A tyrosine flanked by leucines marks a largely helical, hydrophobic patch on the target, the UPF0122 protein BM613_09180 from Sulfoacidibacillus. The binder designed against this patch is a nanobody (VHH). All structures and binding effects described here come from computation, not from measurement.

Target sequence: MNAPWNTLETHLLFDYYGALLTERQQKVLAMRLFDDLSLTEVAQELEITRQAVHDLFHRTVEQLKDYEQKLGLIAADRRRKKILDELIERLRKEFSVTEEILEALRDVMQG

Starting nanobody: DVQLVESGGGLVQPGGSLRLSCAASESISRFLLMAWYRQGPGEQRELVAVIDNGDDTVYADSVKGRFTISRDNAKNMVYLLMSNLRPEDTAVYYCNRGRFDPWGQGTQVTVSS

Predicted complex (target, then binder):
């Protein structure tokens, strides 16, 4: 089980919008999310205070949420995947398309 | 790899306008985001503007109302129209697709009185 700061939602936000962050923001999030470091461990690594790490991490996650509120790319991907899944189901039921073809279609459409 | 080439920078007086261009080696319609960044003397690179594949945009507060990001899928170009330029806008401007790709050369914008 991941630590409370290391959630699927935060990973998705970083995946979609992380490159829009400053290099310092990216480093803090990567250490917290990918290395699962505590605030104290990140503070030691970056040679700043634990409070500074906490404030930076919190503000950065809020910035990522604001990007999603304004751009909606995660929500759009969820809608597209839902539509694709429904289309695949109809193709399977109505046209006897082979699973090999359906898997190829899913790979192309989802990447 | 995607190649992105910035152009259109130059020397301009305060209050002037410039349009920056970003040419991509691949179709920009496939990118989720295109963004402009800038880096002034002795400063960290900062985000200026973002446009997504649905033409939604985000701007830094310092440029809101003065800069406009746009794209032209037919010409495979992303633009930054800069109006009412100030000395504080002096920087090297970079475009990127919101991924961890290498930075290009950028294009210098200098606003001097």

Numbering is sequential along each chain and follows no antibody scheme. Each round mutates the parent, meaning the best nanobody so far, which is initially the starting design.

What do Asp56→Gly and Val58→Phe do together in CDR2? Asp56 only brushes the target's Lys70 and Leu71, while Val58 rests against both and against Tyr67. The pair is predicted to impair binding severely, and no reliable pose emerges. A looser loop or the added bulk could be responsible.

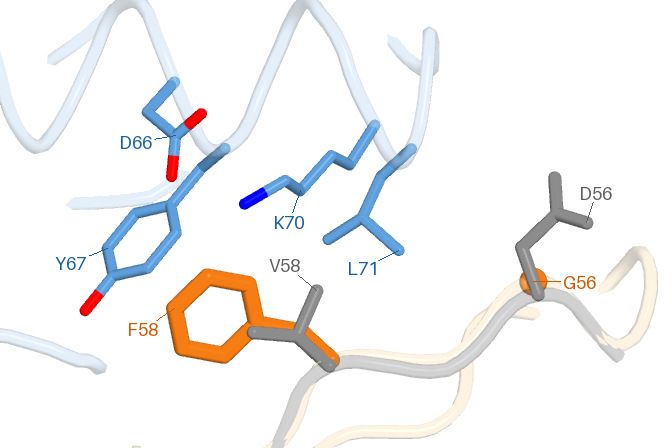
Val58→Phe and Asp56→Gly, with old side chains in gray, new ones in orange, and the target's Asp66, Tyr67, Lys70 and Leu71 in blue. Each close-up shows one of several predicted models, with close polar atoms joined by dashes; the description keeps to bonds found in a majority of the models.

How does Leu32→Val in CDR1 fare alongside Asp56→Glu? Leu32 lies against the target's Tyr16, and Asp56 skims its Lys70 and Leu71. The modelled interface deteriorates sharply, leaving the nanobody's placement uncertain. Both mutations preserve chemical character, so length or shape may matter at one or both positions.

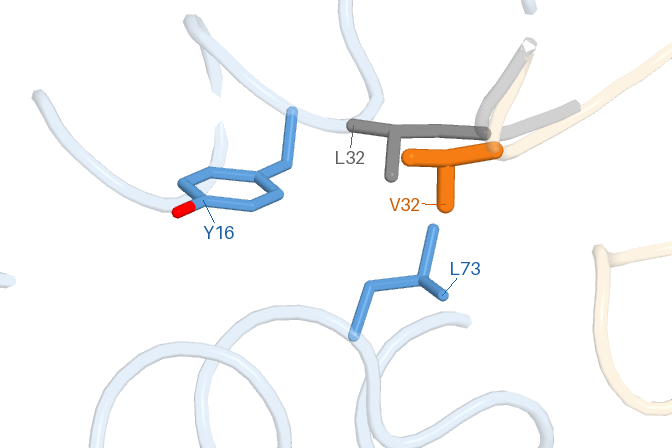
Leu32→Val, overlaid on the parent's pose, near target Tyr16 and Leu73.

What follows from Asp52→Gln, where the CDR2 aspartate sits against the target's Leu71 and Leu73? The mutation is predicted to impair binding greatly. No dependable complex forms in the model, perhaps because the longer side chain lacks room beside the leucines.

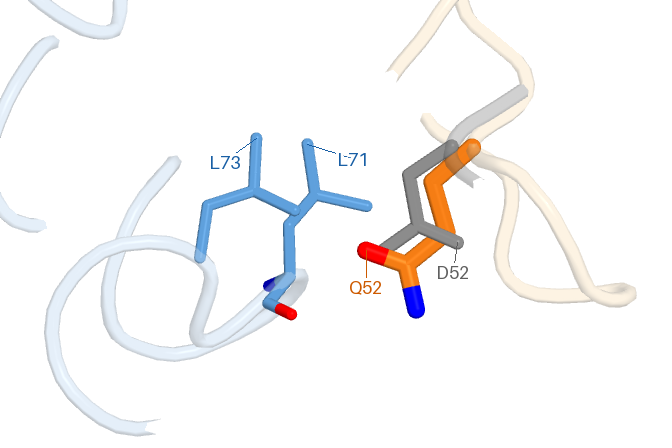
Asp52→Gln beside target Leu71 and Leu73.

What happens when Leu33→Ala in CDR1 joins Phe100→Arg in CDR3? Leu33 contacts the target's Leu20 and Leu73, and Phe100 covers its Gly18, Ala19 and Gln26. The modelled interface deteriorates badly, with no trustworthy pose. Both mutations give up hydrophobic surface, and either could account for the loss.

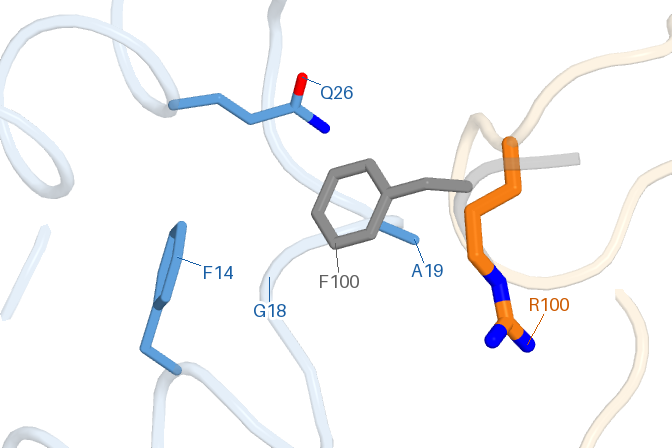
Phe100→Arg, overlaid on the parent's pose, near target Gly18, Ala19 and Gln26.

How does the design respond to Asn53→Asp, at a CDR2 position that grazes the target's Leu73? This is predicted to impair binding. The aspartate grazes the same leucine, so the contacts do not explain the result.

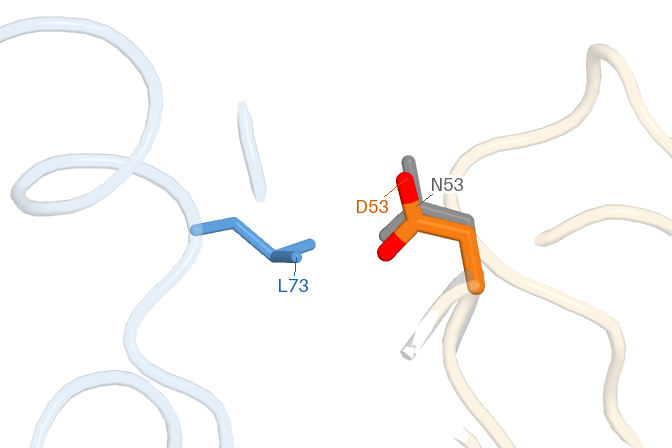
Asn53→Asp beside target Leu73.

What does Phe100→Leu do where the ring meets the target's Gly18, Ala19 and Gln26? The modelled interface deteriorates steeply, and the pose becomes unreliable. Hydrophobicity alone seems insufficient here, as a branched side chain may not reproduce the fit of a flat ring.

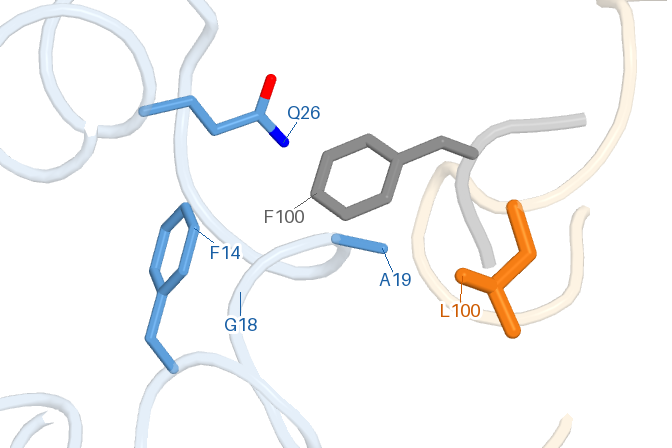
Phe100→Leu, overlaid on the parent's pose, near target Gly18, Ala19 and Gln26.

And Phe100→Tyr, which adds a hydroxyl to the ring lying on those same target residues? It is predicted to impair binding severely, with no credible placement. The polar group may be hard to accommodate where phenylalanine sits.

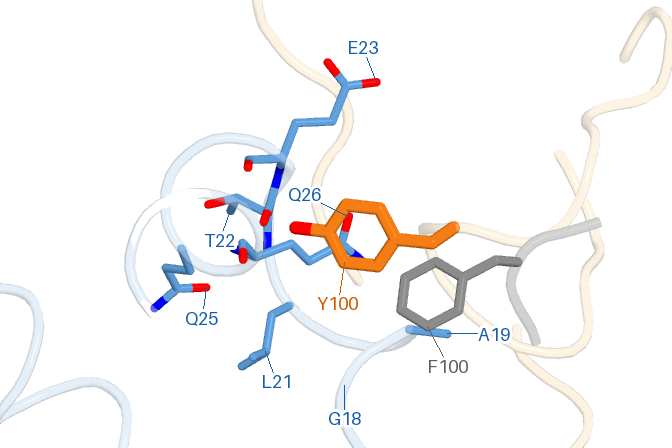
Phe100→Tyr, overlaid on the parent's pose, near target Gly18, Ala19, Leu21 and Gln26.

What comes of Asp56→Arg, a charge reversal in light contact with the target's Lys70 and Leu71? The modelled interface deteriorates greatly, and no convincing pose remains. Repulsion from that lysine is one possible cause, and arginine's size is another.

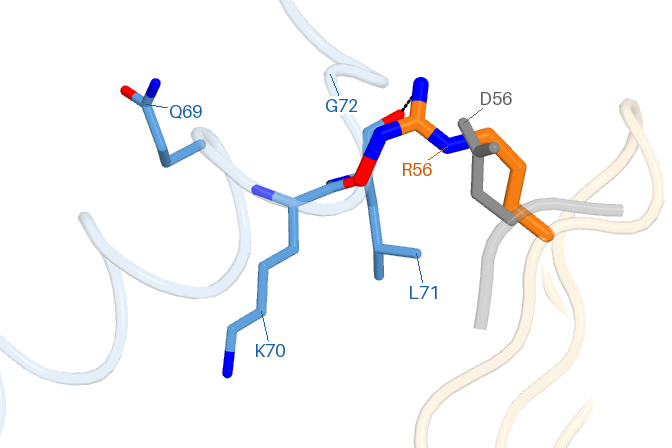
Asp56→Arg near target Gln69, Lys70, Leu71 and Gly72.

How do Val58→Trp and Gly98→Val behave together? Val58 leans on the target's Tyr67, Lys70 and Leu71, while Gly98 in CDR3 just reaches its Ala19 and Leu20. They are predicted to impair binding heavily, leaving the complex poorly defined. Both add bulk, and this round cannot separate their effects.

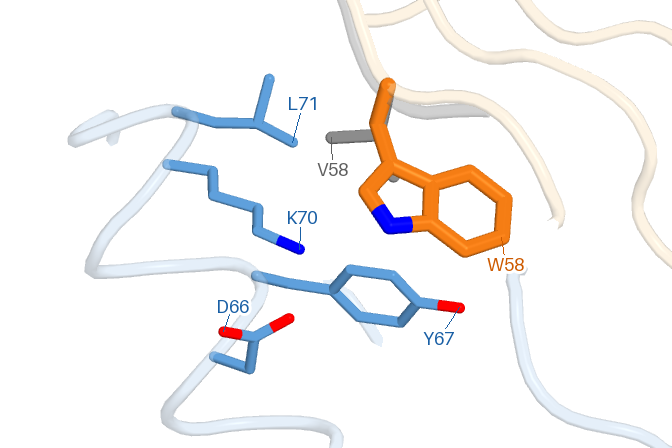
Val58→Trp, overlaid on the parent's pose, near target Asp66, Tyr67, Lys70 and Leu71.

What is the effect of Asp52→Lys, replacing the aspartate that abuts the target's Leu71 and Leu73? The modelled interface deteriorates drastically and has no reliable arrangement. Lysine and glutamine differ in charge but are both longer than aspartate, which suggests crowding.

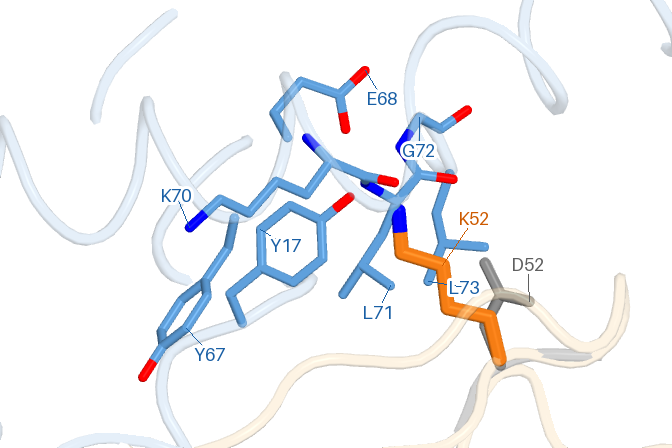
Asp52→Lys, overlaid on the parent's pose, near target Tyr17, Leu71 and Leu73.

What if Val58→Trp comes with Phe100→Val? Val58 touches the target's Tyr67, Lys70 and Leu71, and Phe100 its Gly18, Ala19 and Gln26. The combination is predicted to impair binding severely, without a dependable pose. The single mutations at position 100 make loss of phenylalanine a plausible cause, though it is not isolated here.

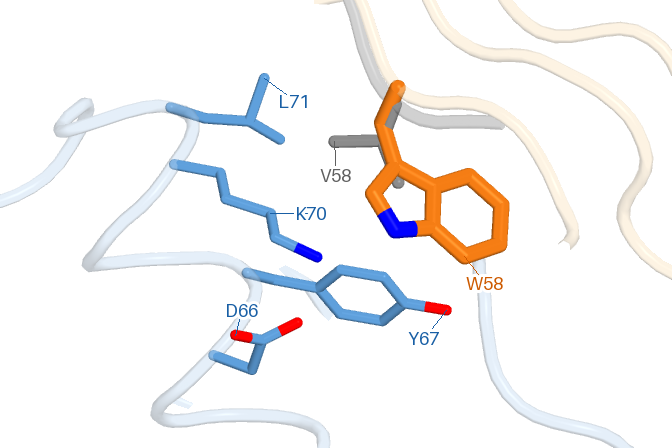
Val58→Trp, superimposed on the parent's pose, with target Asp66, Tyr67, Lys70 and Leu71.

How does Asp56→Tyr fare, given the aspartate's marginal contact with the target's Lys70 and Leu71? The modelled interface deteriorates sharply, and the nanobody cannot be placed with confidence. Either the large ring or the lost charge may matter, even at a position that makes so little contact.

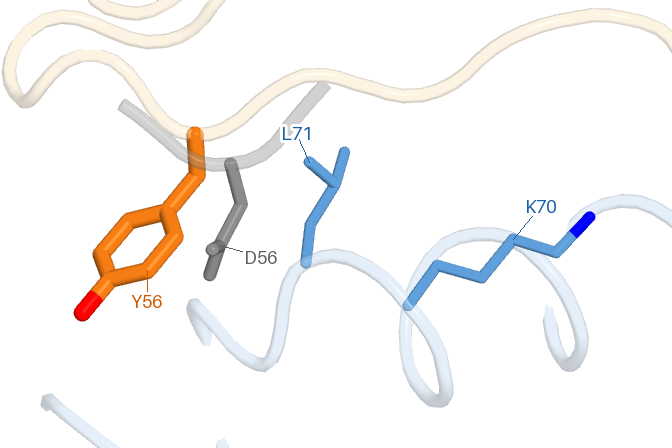
Asp56→Tyr beside target Lys70 and Leu71.

What follows from Asp52→Ser, where the aspartate sits against the target's Leu71 and Leu73? This is predicted to improve binding, and the variant becomes the parent. Serine only brushes those leucines, but the nanobody's Leu33 now also meets target Tyr17, and its Asp56 settles against target Leu71. A smaller residue probably lets its neighbours approach, consistent with the setbacks from glutamine and lysine.

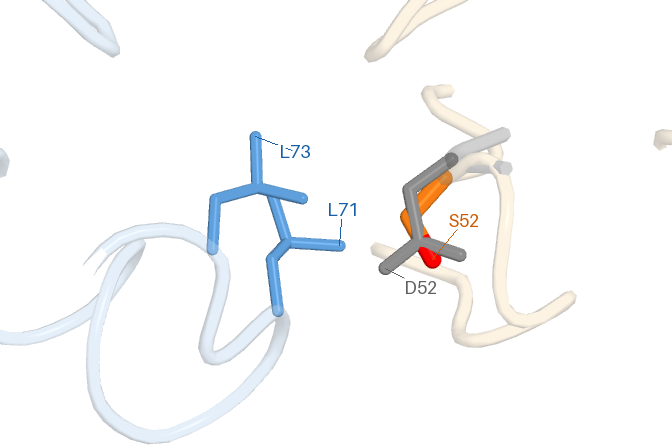
Asp52→Ser beside target Leu71 and Leu73.

What does Arg99→Asn do in CDR3, where the arginine scarcely reaches the target's Ala19? The modelled interface improves, so Asn99 joins Ser52 in the parent. Asparagine makes similarly faint contact with that alanine. The contacts offer no explanation, although shedding a long, charged side chain might help.

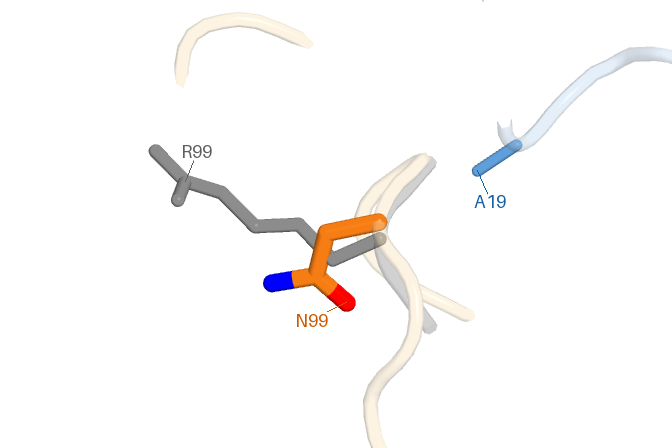
Arg99→Asn beside target Ala19.

How does this parent take Asp56→Asn, now that the aspartate rests on the target's Leu71? The mutation is predicted to impair binding and is set aside. Asparagine keeps the contact and adds a hydrogen bond to that leucine's backbone. Losing a negative charge near target Lys70 may cost more than the bond supplies.

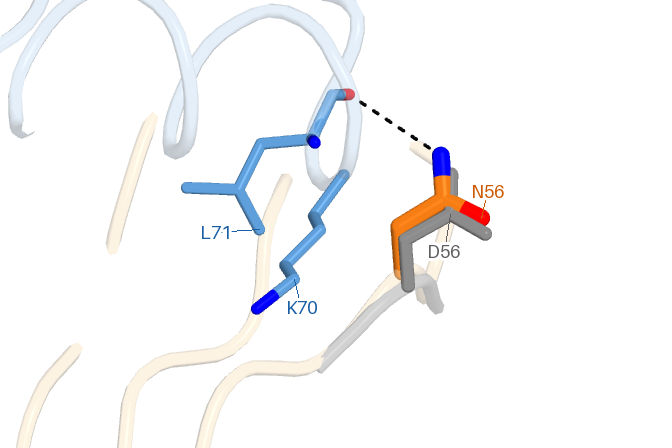
Asp56→Asn beside target Lys70 and Leu71.

What happens with Leu33→Phe and Gly98→Lys? Leu33 nestles among the target's Tyr17, Leu20 and Leu73, while Gly98 skims its Tyr16, Ala19 and Leu20. The modelled interface deteriorates greatly, and no trustworthy pose is found. Either larger side chain could crowd the area around target Leu20.

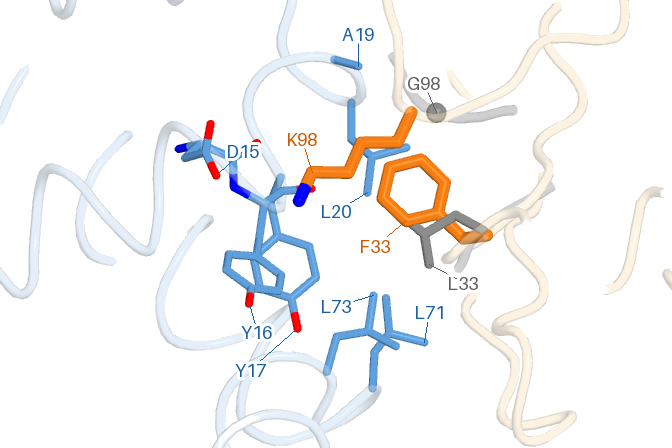
Leu33→Phe and Gly98→Lys near target Tyr16, Tyr17, Ala19, Leu20 and Leu73.

What about Asp56→Thr with Gly98→Arg? Asp56 lies on the target's Leu71, and Gly98 lightly touches its Tyr16, Ala19 and Leu20. The pair is predicted to impair binding severely, leaving the pose uncertain. Every replacement of Gly98 so far accompanies a large loss, which hints at limited space, but each comes with a second mutation.

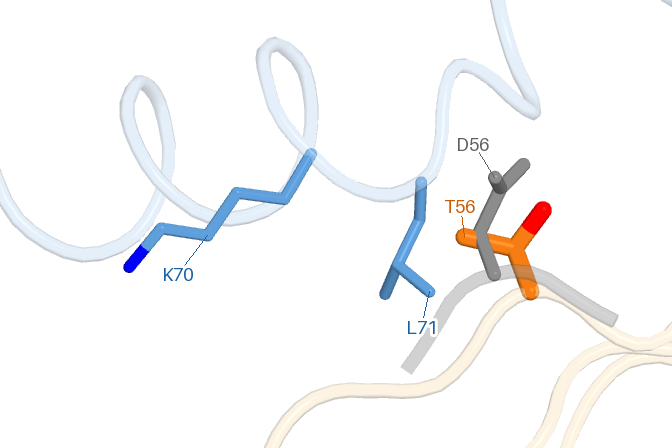
Asp56→Thr beside target Lys70 and Leu71.

How does Phe100→Tyr behave in the present parent, where the ring contacts the target's Ala19 and Gln26? The modelled interface deteriorates, though less drastically than with the same mutation in the starting design, and Phe100 stays. Tyrosine holds on to the alanine but loses the glutamine, while the nanobody's Asn99 gains a backbone-to-backbone hydrogen bond with target Ala19. The hydroxyl may shift the ring out of its preferred position.

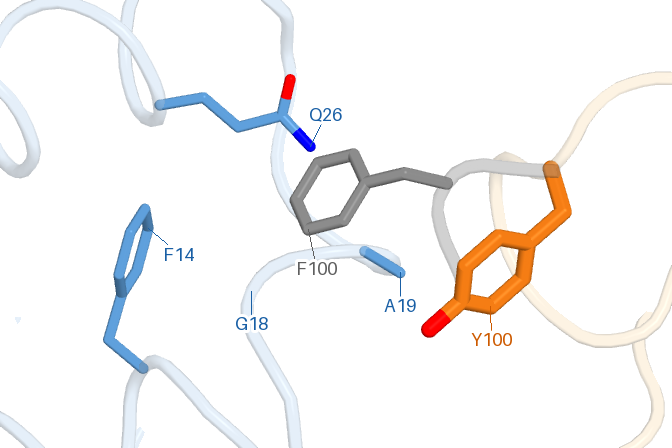
Phe100→Tyr near target Phe14, Gly18, Ala19 and Gln26.

What do Asp56→Asn and Val58→Trp do together? Asp56 rests on the target's Leu71, and Val58 on its Tyr67, Lys70 and Leu71. The pair is predicted to improve binding, and both are carried forward. Each keeps its predecessor's contacts, with Asn56 adding a hydrogen bond to the backbone of target Leu71, and Trp58 one to target Asp66. Elsewhere, the nanobody's Leu32 leaves target Tyr16, its Phe100 leaves target Gln26, and its framework Tyr37 loses a hydrogen bond to the backbone of target Ala19.

Because Asn56 alone is unfavorable in the same parent, the gain appears to depend on tryptophan, whose indole offers both a broad nonpolar face and a hydrogen-bond donor. Whether it needs Asn56 is untested. Its earlier setbacks may reflect the accompanying mutations or the different parent.

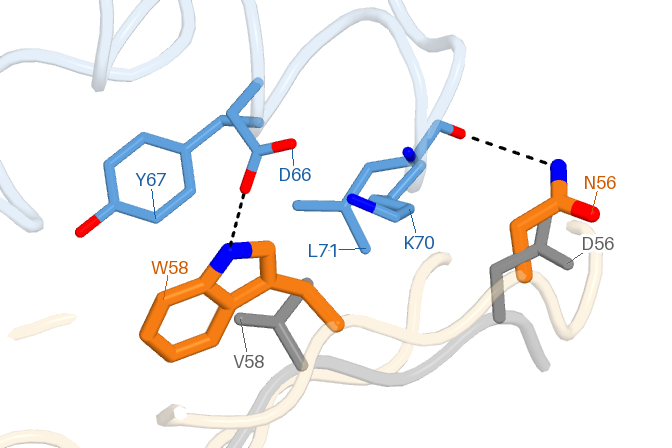
Val58→Trp and Asp56→Asn near target Asp66, Tyr67, Lys70 and Leu71.

The best design overall carries Asp52→Ser, Asp56→Asn, Val58→Trp and Arg99→Asn. Together they are predicted to improve binding greatly over the start, and the interface is modelled with confidence.

Final nanobody: DVQLVESGGGLVQPGGSLRLSCAASESISRFLLMAWYRQGPGEQRELVAVISNGDNTWYADSVKGRFTISRDNAKNMVYLLMSNLRPEDTAVYYCNRGNFDPWGQGTQVTVSS

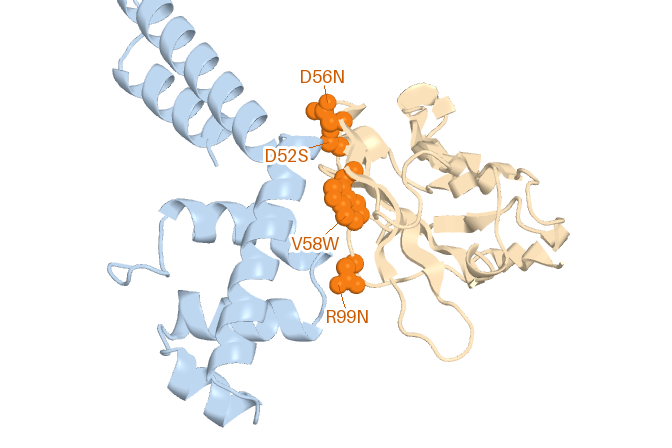
The whole final complex, with the target in pale blue, the nanobody in pale orange and the side chains that differ from the start as orange spheres.

For this target, the predictions favor a binder that covers the leucine patch with nonpolar side chains. In the final model, the nanobody's Leu32 and Leu33 meet target Leu73, its Leu33 and framework Leu47 meet target Leu20, and its Val50 meets target Leu71. Leu47 and Trp58 of the nanobody share target Tyr67, and the tryptophan also reaches target Asp66, Lys70 and Leu71. Over target Ala19, phenylalanine at binder position 100 is preferred to both leucine and tyrosine.

Around this core, the predictions favor compact polar residues in the binder: serine at 52, asparagine at 99, which ends up hydrogen-bonded to the backbone of target Ala19, and aspartate at 56, or asparagine there when paired with Trp58. They disfavor long side chains at 52, arginine or tyrosine at 56, and aspartate at 53. Keeping Leu32, Leu33 and Gly98 also looks prudent, although that evidence comes only from paired mutations.